# A minibinder on the surface of a streptococcal acetyltransferase

The surface that this binder covered was a patchwork of strands, loops and the side of a helix, with hydrophobic side chains lying among charged ones. It belonged to a GNAT family acetyltransferase from Streptococcus.

The target sequence: MFVINTERLELKPMDRSFIDSTHRYASDKEANRYMLNLPNDSIKETEEFLLNCEHHWKHYSKDEFELEFAIIYSSKHVGGLSFTKKADEDLVEVGWILDRAFWHQGIAFEAAYSAISYFSETFQVNHFMAHCDSQNQASYLLMEKLGMKRISVSGGRLNKKARETTSEYLYRLDVS

The starting minibinder, 72 residues long: GSESELTPEKKELIEKIYELNKNHNFEPIEGKPPTTAVIYVFRYMSRYSFKMYLRGFTVEELKEILKDLENA

Predicted structure:
Amino acid sequence: MFVINTERLELKPMDRSFIDSTHRYASDKEANRYMLNLPNDSIKETEEFLLNCEHHWKHYSKDEFELEFAIIYSSKHVGGLSFTKKADEDLVEVGWILDRAFWHQGIAFEAAYSAISYFSETFQVNHFMAHCDSQNQASYLLMEKLGMKRISVSGGRLNKKARETTSEYLYRLDVS
Amino acid sequence: GSESELTPEKKELIEKIYELNKNHNFEPIEGKPPTTAVIYVFRYMSRYSFKMYLRGFTVEELKEILKDLENA
């Protein structure tokens, strides 16, 4: 079983056993105001996401993966952490989300930092990227704390519930 | 909402947009109107996430996105 342990966290494969806790943060309209694909409008959308997670945990390879971790803190599922790599690219996209009840405790940083190190060694990948809405200060400050650098600013980002575009920040981390 | 409803027409549009874009080397497009924003996010999204993002658009919006892609 693919599990990553940190000082306070267990990062384990996301599956449907987490549906209620996943839906709690995935349906949170205020917490997800800056997200491309959230909030979810129904638990059916959350279930579809979790089925996709299970499929990819059964079929990943070193060349191509789409892996979602459940972040476990004090035996509670508090968020998600994703790693996506397309075939024939040495570039991994990282994403995270936390239940708002667990914000401001360094949980997302601890999860992302430890998992990036693990993925670099396990899959021998050297380049990581993350992106966010330019208005999502908590997210891009976390990217900077992880040592990522902003490499582009682009207009035309349209979040799921938005009627107007915003800007997107793209960050990159190169490990060696 | 009705704009997120997955009809056969909408599913076909989503597949066309995905196939047109899957090997394209996208650059972020600063200042582009909403109907073309999808183009640059594809580079970093999984196939699942990209298609789910497209489900958030109406059929008319998807037609505009496809038109913009065909003209790029």
């Amino acid at each position: 079983m693919f599990v990553i342990n940190t000082e306070r966290l267990e990062l384990k494969p996301m599956d449907r056993s987490f549906i209620d806790s996943t839906h709690r943060y995935a349906s949170d309209k205020e917490a997800n105001r800056y997200m491309l694909n959230l909030p979810n409008d129904s638990i059916k959308e959350t279930e579809e996401f979790l089925l996709n997670c299970e499929h990819h945990w059964k079929h990943y390879s070193k060349d191509e993966f789409e892996l979602e971790f459940a972040i476990i803190y004090s035996s509670k599922h508090v968020g998600g952490l994703s790693f996506t790599k397309k075939a024939d690219e040495d570039l991994v996209e990282v994403g995270w989300i936390l239940d708002r009840a667990f914000w401001h405790q360094g949980i997302a940083f601890e999860a992302a930092y430890s998992a990036i190190s693990y993925f670099s060694e396990t899959f021998q990948v050297n380049h990581f990227m993350a992106h966010c809405d330019s208005q999502n200060q908590a997210s891009y400050l976390l990217m900077e704390k992880l040592g990522m650098k902003r490499i582009s600013v682009s207009g035309g980002r349209l979040n799921k519930k938005a009627r107007e575009t915003t800007s997107e920040y793209l960050y990159r981390l190169d490990v060696s | 909402g009705s704009e997120s409803e997955l009809t056969p027409e909408k599913k076909e549009l989503i597949e066309k947009i995905y196939e047109l874009n899957k090997n394209h080397n996208f650059e972020p497009i600063e200042g582009k109107p909403p109907t073309t924003a999808v183009i640059y996010v594809f580079r970093y999204m999984s196939r699942y996430s990209f298609k789910m993002y497209l489900r958030g658009f109406t059929v008319e919006e998807l037609k505009e996105i496809l038109k913009d892609l065909e003209n790029a």

All structures and binding outcomes here were computed, and none was measured. Each variant was made from the running best and compared with it. I will flag target residues as such; all others belong to the binder.

## The third helix and the loop before it

Let us begin with aspartate in place of Arg47, a third-helix residue with no steady target contact. This mutation was predicted to boost binding and entered the running best. Aspartate found no steady partner either, while the binder shifted and Arg43 lost its backbone hydrogen bond to target Lys86. The contacts did not explain the gain.

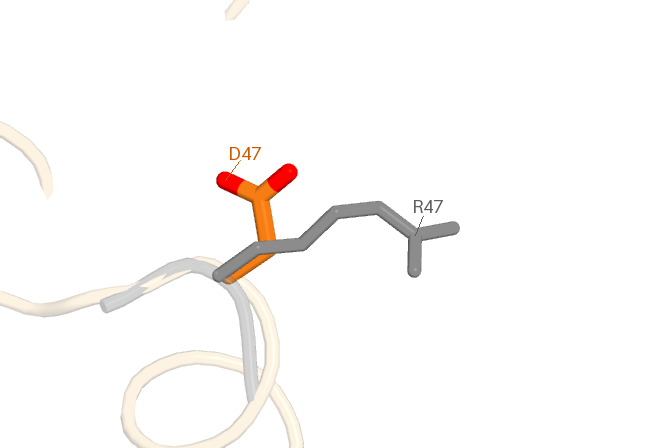
Aspartate (orange) in place of Arg47 (gray), with no target residue, blue in other close-ups, near enough to draw. The close-ups each come from a single predicted structure, whose polar contacts are dashed; a bond that most other predictions lack is treated as absent in the text.

Next came phenylalanine in place of Tyr53, which rested against target Leu36 and Asn37 and hydrogen-bonded to the backbone of target Leu158. The variant scored below the running best. Phenylalanine kept only a backbone hydrogen bond to target Asn37, so the missing hydroxyl had probably helped seat the ring.

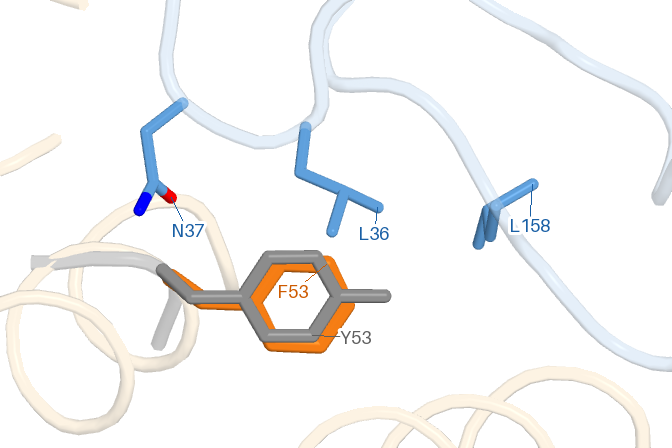
Phenylalanine in place of Tyr53, with target Leu36, Asn37 and Leu158.

What about asparagine in place of Met52, which only grazed target Asn37? It was expected to hurt. The binder shifted, but asparagine grazed the same residue, leaving the cause unclear.

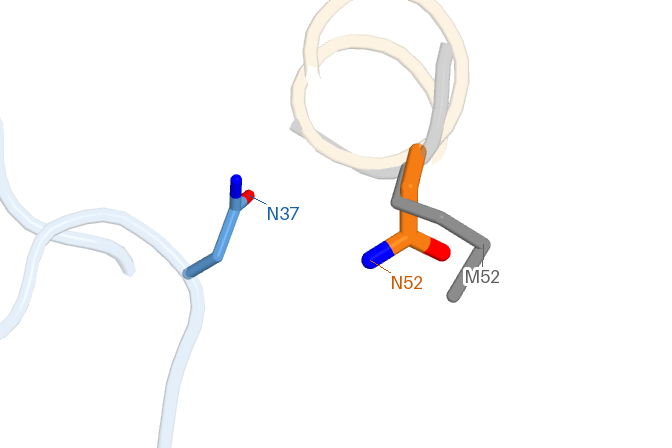
Asparagine in place of Met52, beside target Asn37.

In the loop, one variant combined serine in place of Met45 with histidine in place of Ser46. Met45 lay against target Leu36, its backbone bonded to target Lys86, while Ser46 hydrogen-bonded to target Glu66. The pair was predicted to diminish binding greatly. No reliable pose emerged, and neither mutation could be blamed alone.

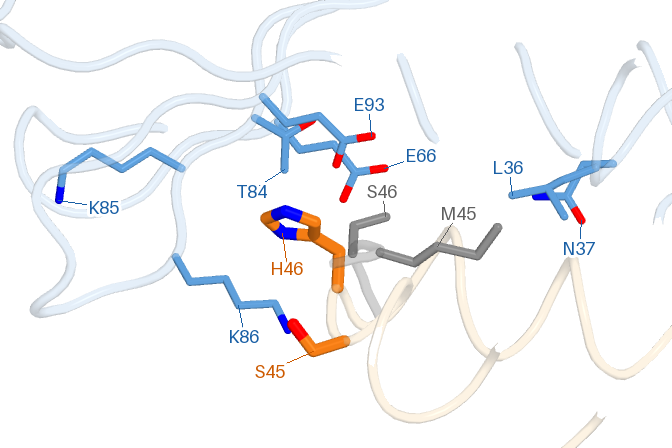
Serine in place of Met45 and histidine in place of Ser46, laid onto the earlier pose near target Leu36, Glu66 and Lys86.

Now consider leucine in place of Tyr48, which leaned on Phe49 and Asn52 of the target's helix and hydrogen-bonded to that phenylalanine's backbone. This variant scored far below the running best. Its placement was uncertain, but leucine plausibly could not stand in for a broad ring with a polar tip.

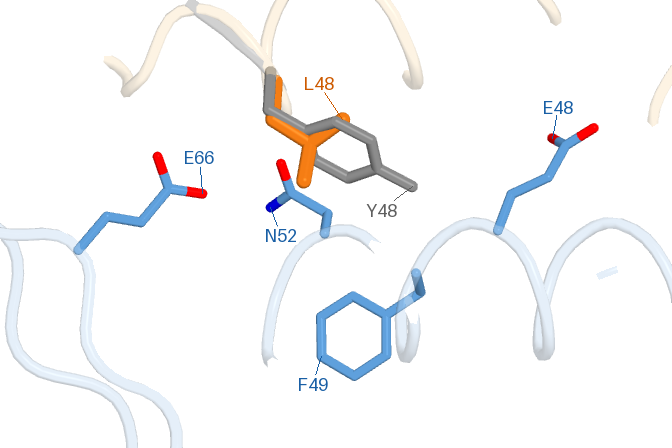
Leucine in place of Tyr48, laid onto the earlier pose near target Glu48, Phe49, Asn52 and Glu66.

Phenylalanine in place of Tyr53 returned, joined by aspartate in place of Ser49. Both original residues bonded through their backbones to target Asn37, and the tyrosine also reached target Leu36 and Leu158. The combination was expected to hurt. The binder could not be placed reliably, and since phenylalanine alone had already scored lower, aspartate's share remained unknown.

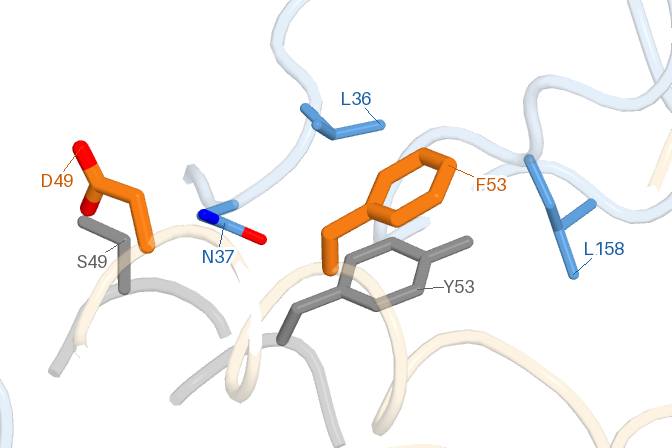
Aspartate in place of Ser49 and phenylalanine in place of Tyr53, with target Leu36, Asn37 and Leu158.

Then came isoleucine in place of Met45, the neighbor of target Leu36 and Lys86. Predicted binding hardly changed, and methionine stayed. In a shifted pose, isoleucine kept the backbone bond to target Lys86 and met target His131, perhaps trading one packing contact for another.

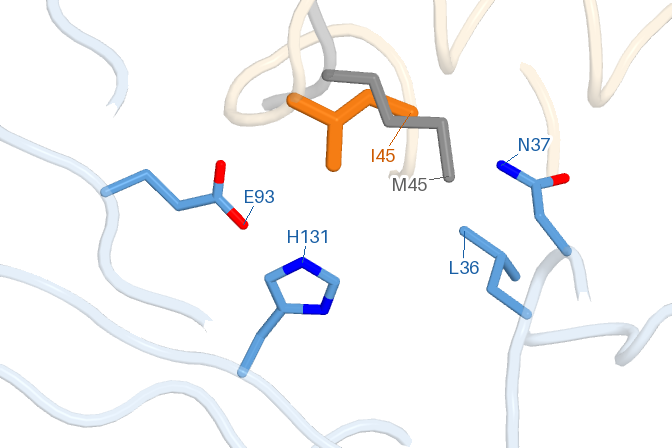
Isoleucine in place of Met45, with target Leu36, Asn37, Glu93 and His131.

## The second helix and its flanking loops

The following variant carried leucine in place of Pro33 and lysine in place of Tyr40. The loop proline had brushed target Gly156 and Thr165, and the helical tyrosine had brushed target Gly155. Together the mutations were predicted to boost binding greatly, and both were carried forward.

Leucine settled against target Thr165, lysine hydrogen-bonded to the backbone of target Gly155 and lay along target Gly156, and Tyr44 gained contact with target Leu36. Glycines leave their backbone accessible, which may have suited a long, flexible hydrogen-bond donor, though the credit belonged to the pair.

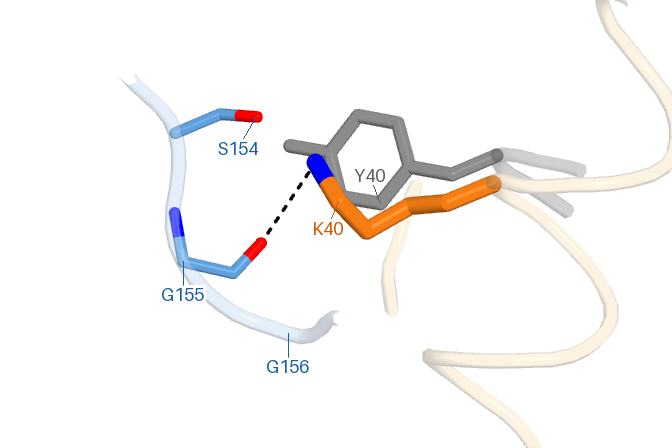
Lysine in place of Tyr40, with target Ser154, Gly155 and Gly156.

A helical turn away, we come to isoleucine in place of Tyr44, which touched target Leu36, His131 and Glu168 and hydrogen-bonded to the glutamate. The variant scored below the running best. Isoleucine reached only target His131, and Lys40 came off target Gly156. The shorter side chain apparently could not span this patch.

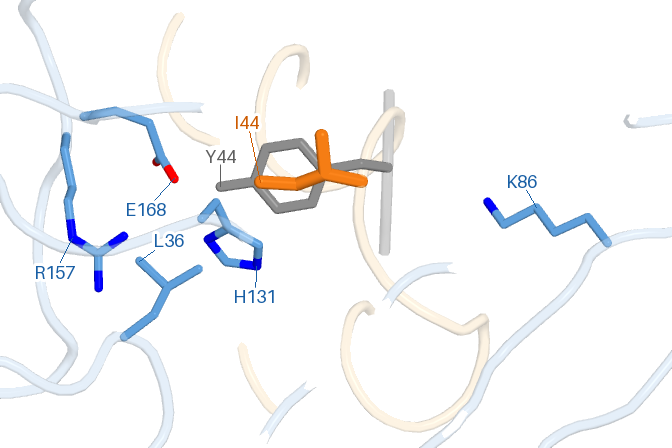
Isoleucine in place of Tyr44, near target Leu36, His131 and Glu168.

And lysine in place of Ala37, a small residue sitting against target Leu158? That was expected to hurt badly. Lysine found no steady partner and the binder shifted, losing contacts from Leu33, Lys40 and Val41, although Phe42 met target Glu168. There was probably too little room for a long, charged side chain.

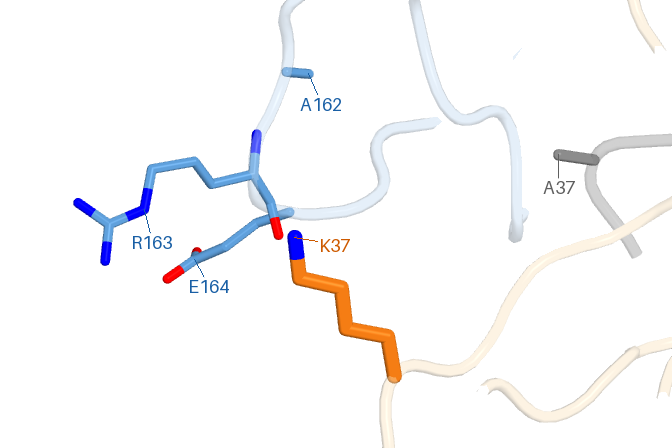
Lysine in place of Ala37, with the old binder laid onto the new pose near target Ala162, Arg163 and Glu164.

Just beyond the helix came glycine in place of Ser46, a hydrogen-bond partner of target Glu66. It scored above the running best and was kept. Glycine only skimmed target Glu66 and Thr84, and Tyr48 lost its hydrogen bond to target Phe49. However, Lys40 gained a salt bridge to target Glu168, Phe42 a backbone bond to target Lys86, and Tyr44 contact with target Met129. A more pliable loop may have let the second helix settle.

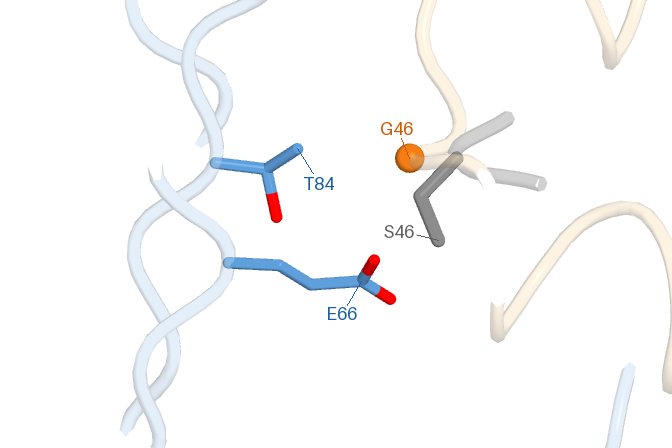
Glycine in place of Ser46, with target Glu66 and Thr84.

## Across both contact helices and toward the termini

Another variant paired valine in place of Tyr53 with lysine in place of Arg55. The tyrosine linked target Leu36, Asn37 and Leu158, and the arginine formed a salt bridge with target Glu48. These mutations were predicted to diminish binding sharply. Valine retained only target Leu36, lysine held no steady contact despite its positive charge, and Lys40 and Tyr44 lost some packing. Shorter reach could have mattered at either position.

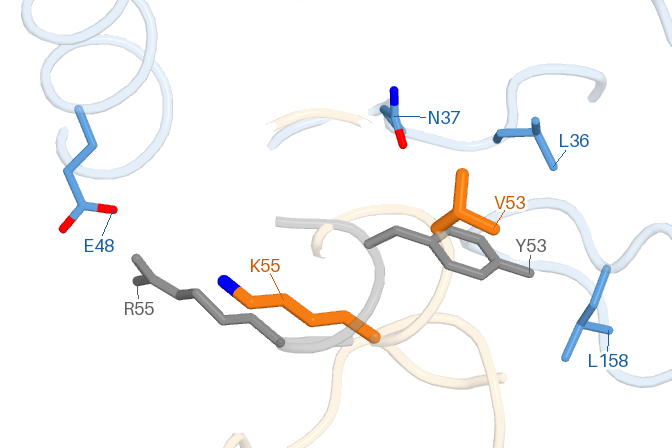
Valine in place of Tyr53 and lysine in place of Arg55, with target Leu36, Asn37, Glu48 and Leu158.

Take next glutamine in place of Lys40 with asparagine in place of Phe57. The lysine engaged target Ser154, Gly155, Gly156 and Glu168, while the loop phenylalanine covered target Leu158. The variant scored far below the running best. In a shifted pose, glutamine bonded to target Ser152, asparagine scarcely reached the leucine, and Tyr44 left several partners for target Leu91. Losing the charge, the hydrophobic ring or both may have been responsible.

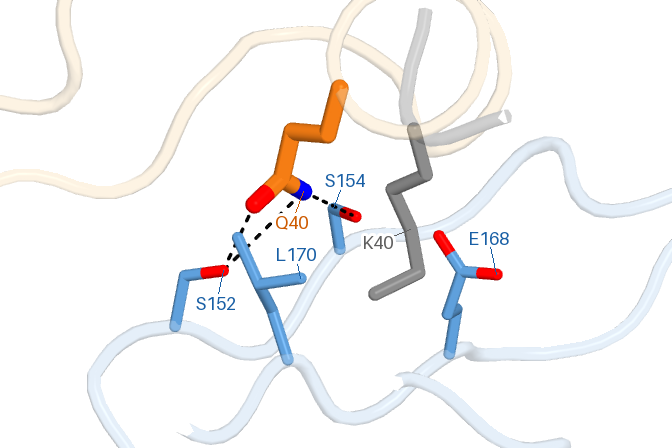
Glutamine in place of Lys40, with the old binder laid onto the new pose near target Ser152, Ser154, Glu168 and Leu170.

Near the amino terminus came arginine in place of Glu3, which had no lasting target contact. It was expected neither to help nor to hurt, and was not kept. Arginine also stayed unengaged, presumably why reversing the charge mattered little.

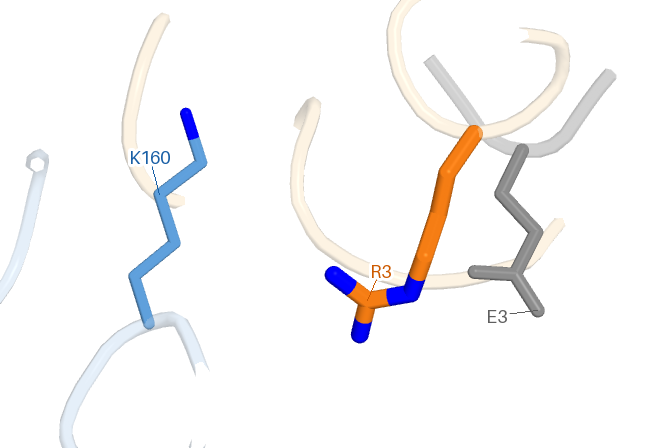
Arginine in place of Glu3, with target Lys160.

Back in the third helix, consider alanine in place of Ser49, which bonded to target Asn37 and Glu66 through its backbone and to that glutamate through its hydroxyl. The variant scored about level with the running best, so serine remained. The backbone bonds survived, suggesting that the hydroxyl was dispensable.

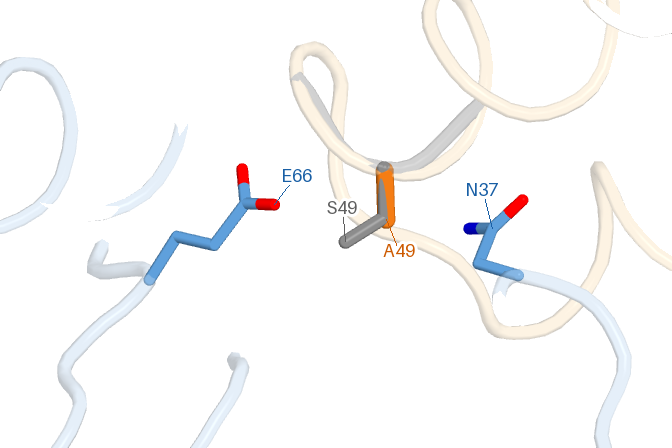
Alanine in place of Ser49, with target Asn37 and Glu66.

Then there was glutamate in place of Tyr44, whose ring now spanned target Leu36, Met129, His131, Glu168 and Leu170. This was predicted to diminish binding severely. Of that packing, only target His131 remained, although Lys40 gained some nearby. The new carboxylate lay close to target Glu168, so repulsion had probably replaced a hydrogen bond.

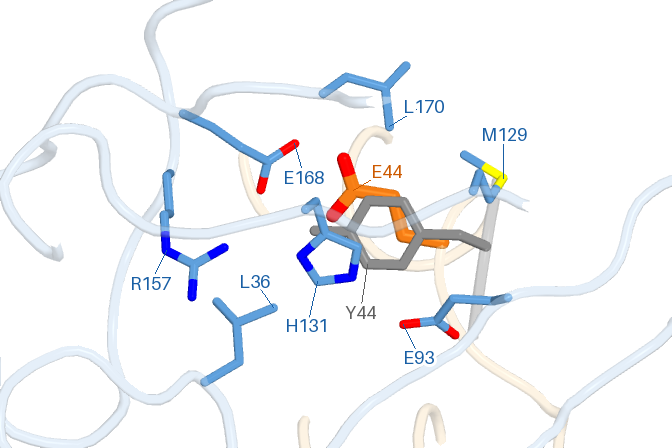
Glutamate in place of Tyr44, near target Leu36, Met129, His131, Glu168 and Leu170.

## The interface as a whole

The best design overall carried leucine in place of Pro33, lysine in place of Tyr40, glycine in place of Ser46 and aspartate in place of Arg47. It scored far above the start, with a confidently predicted interface.

Its sequence: GSESELTPEKKELIEKIYELNKNHNFEPIEGKLPTTAVIKVFRYMGDYSFKMYLRGFTVEELKEILKDLENA

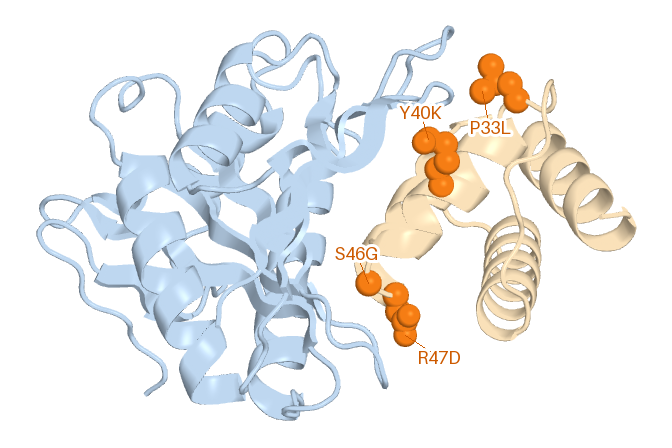
The final complex, with the target pale blue, the binder pale orange and the mutated side chains as orange spheres.

So what did this target want? The predictions favored tyrosines that combined packing with hydrogen bonding: Tyr44 over the target's strands, Tyr48 against its helix, and Tyr53 between its Leu36 and Leu158. They also favored a small residue at 37, glycine at 46 and, for unclear reasons, aspartate at 47 and methionine at 52. Position 45 accepted either methionine or isoleucine, and 49 either serine or alanine.

On the evidence of paired mutations only, they preferred hydrophobic residues at 33 and 57, lysine at 40 near target Glu168, and arginine at 55 facing target Glu48. They argued against trimming the interface tyrosines, putting a long, charged residue at 37, or placing a negative charge at 44.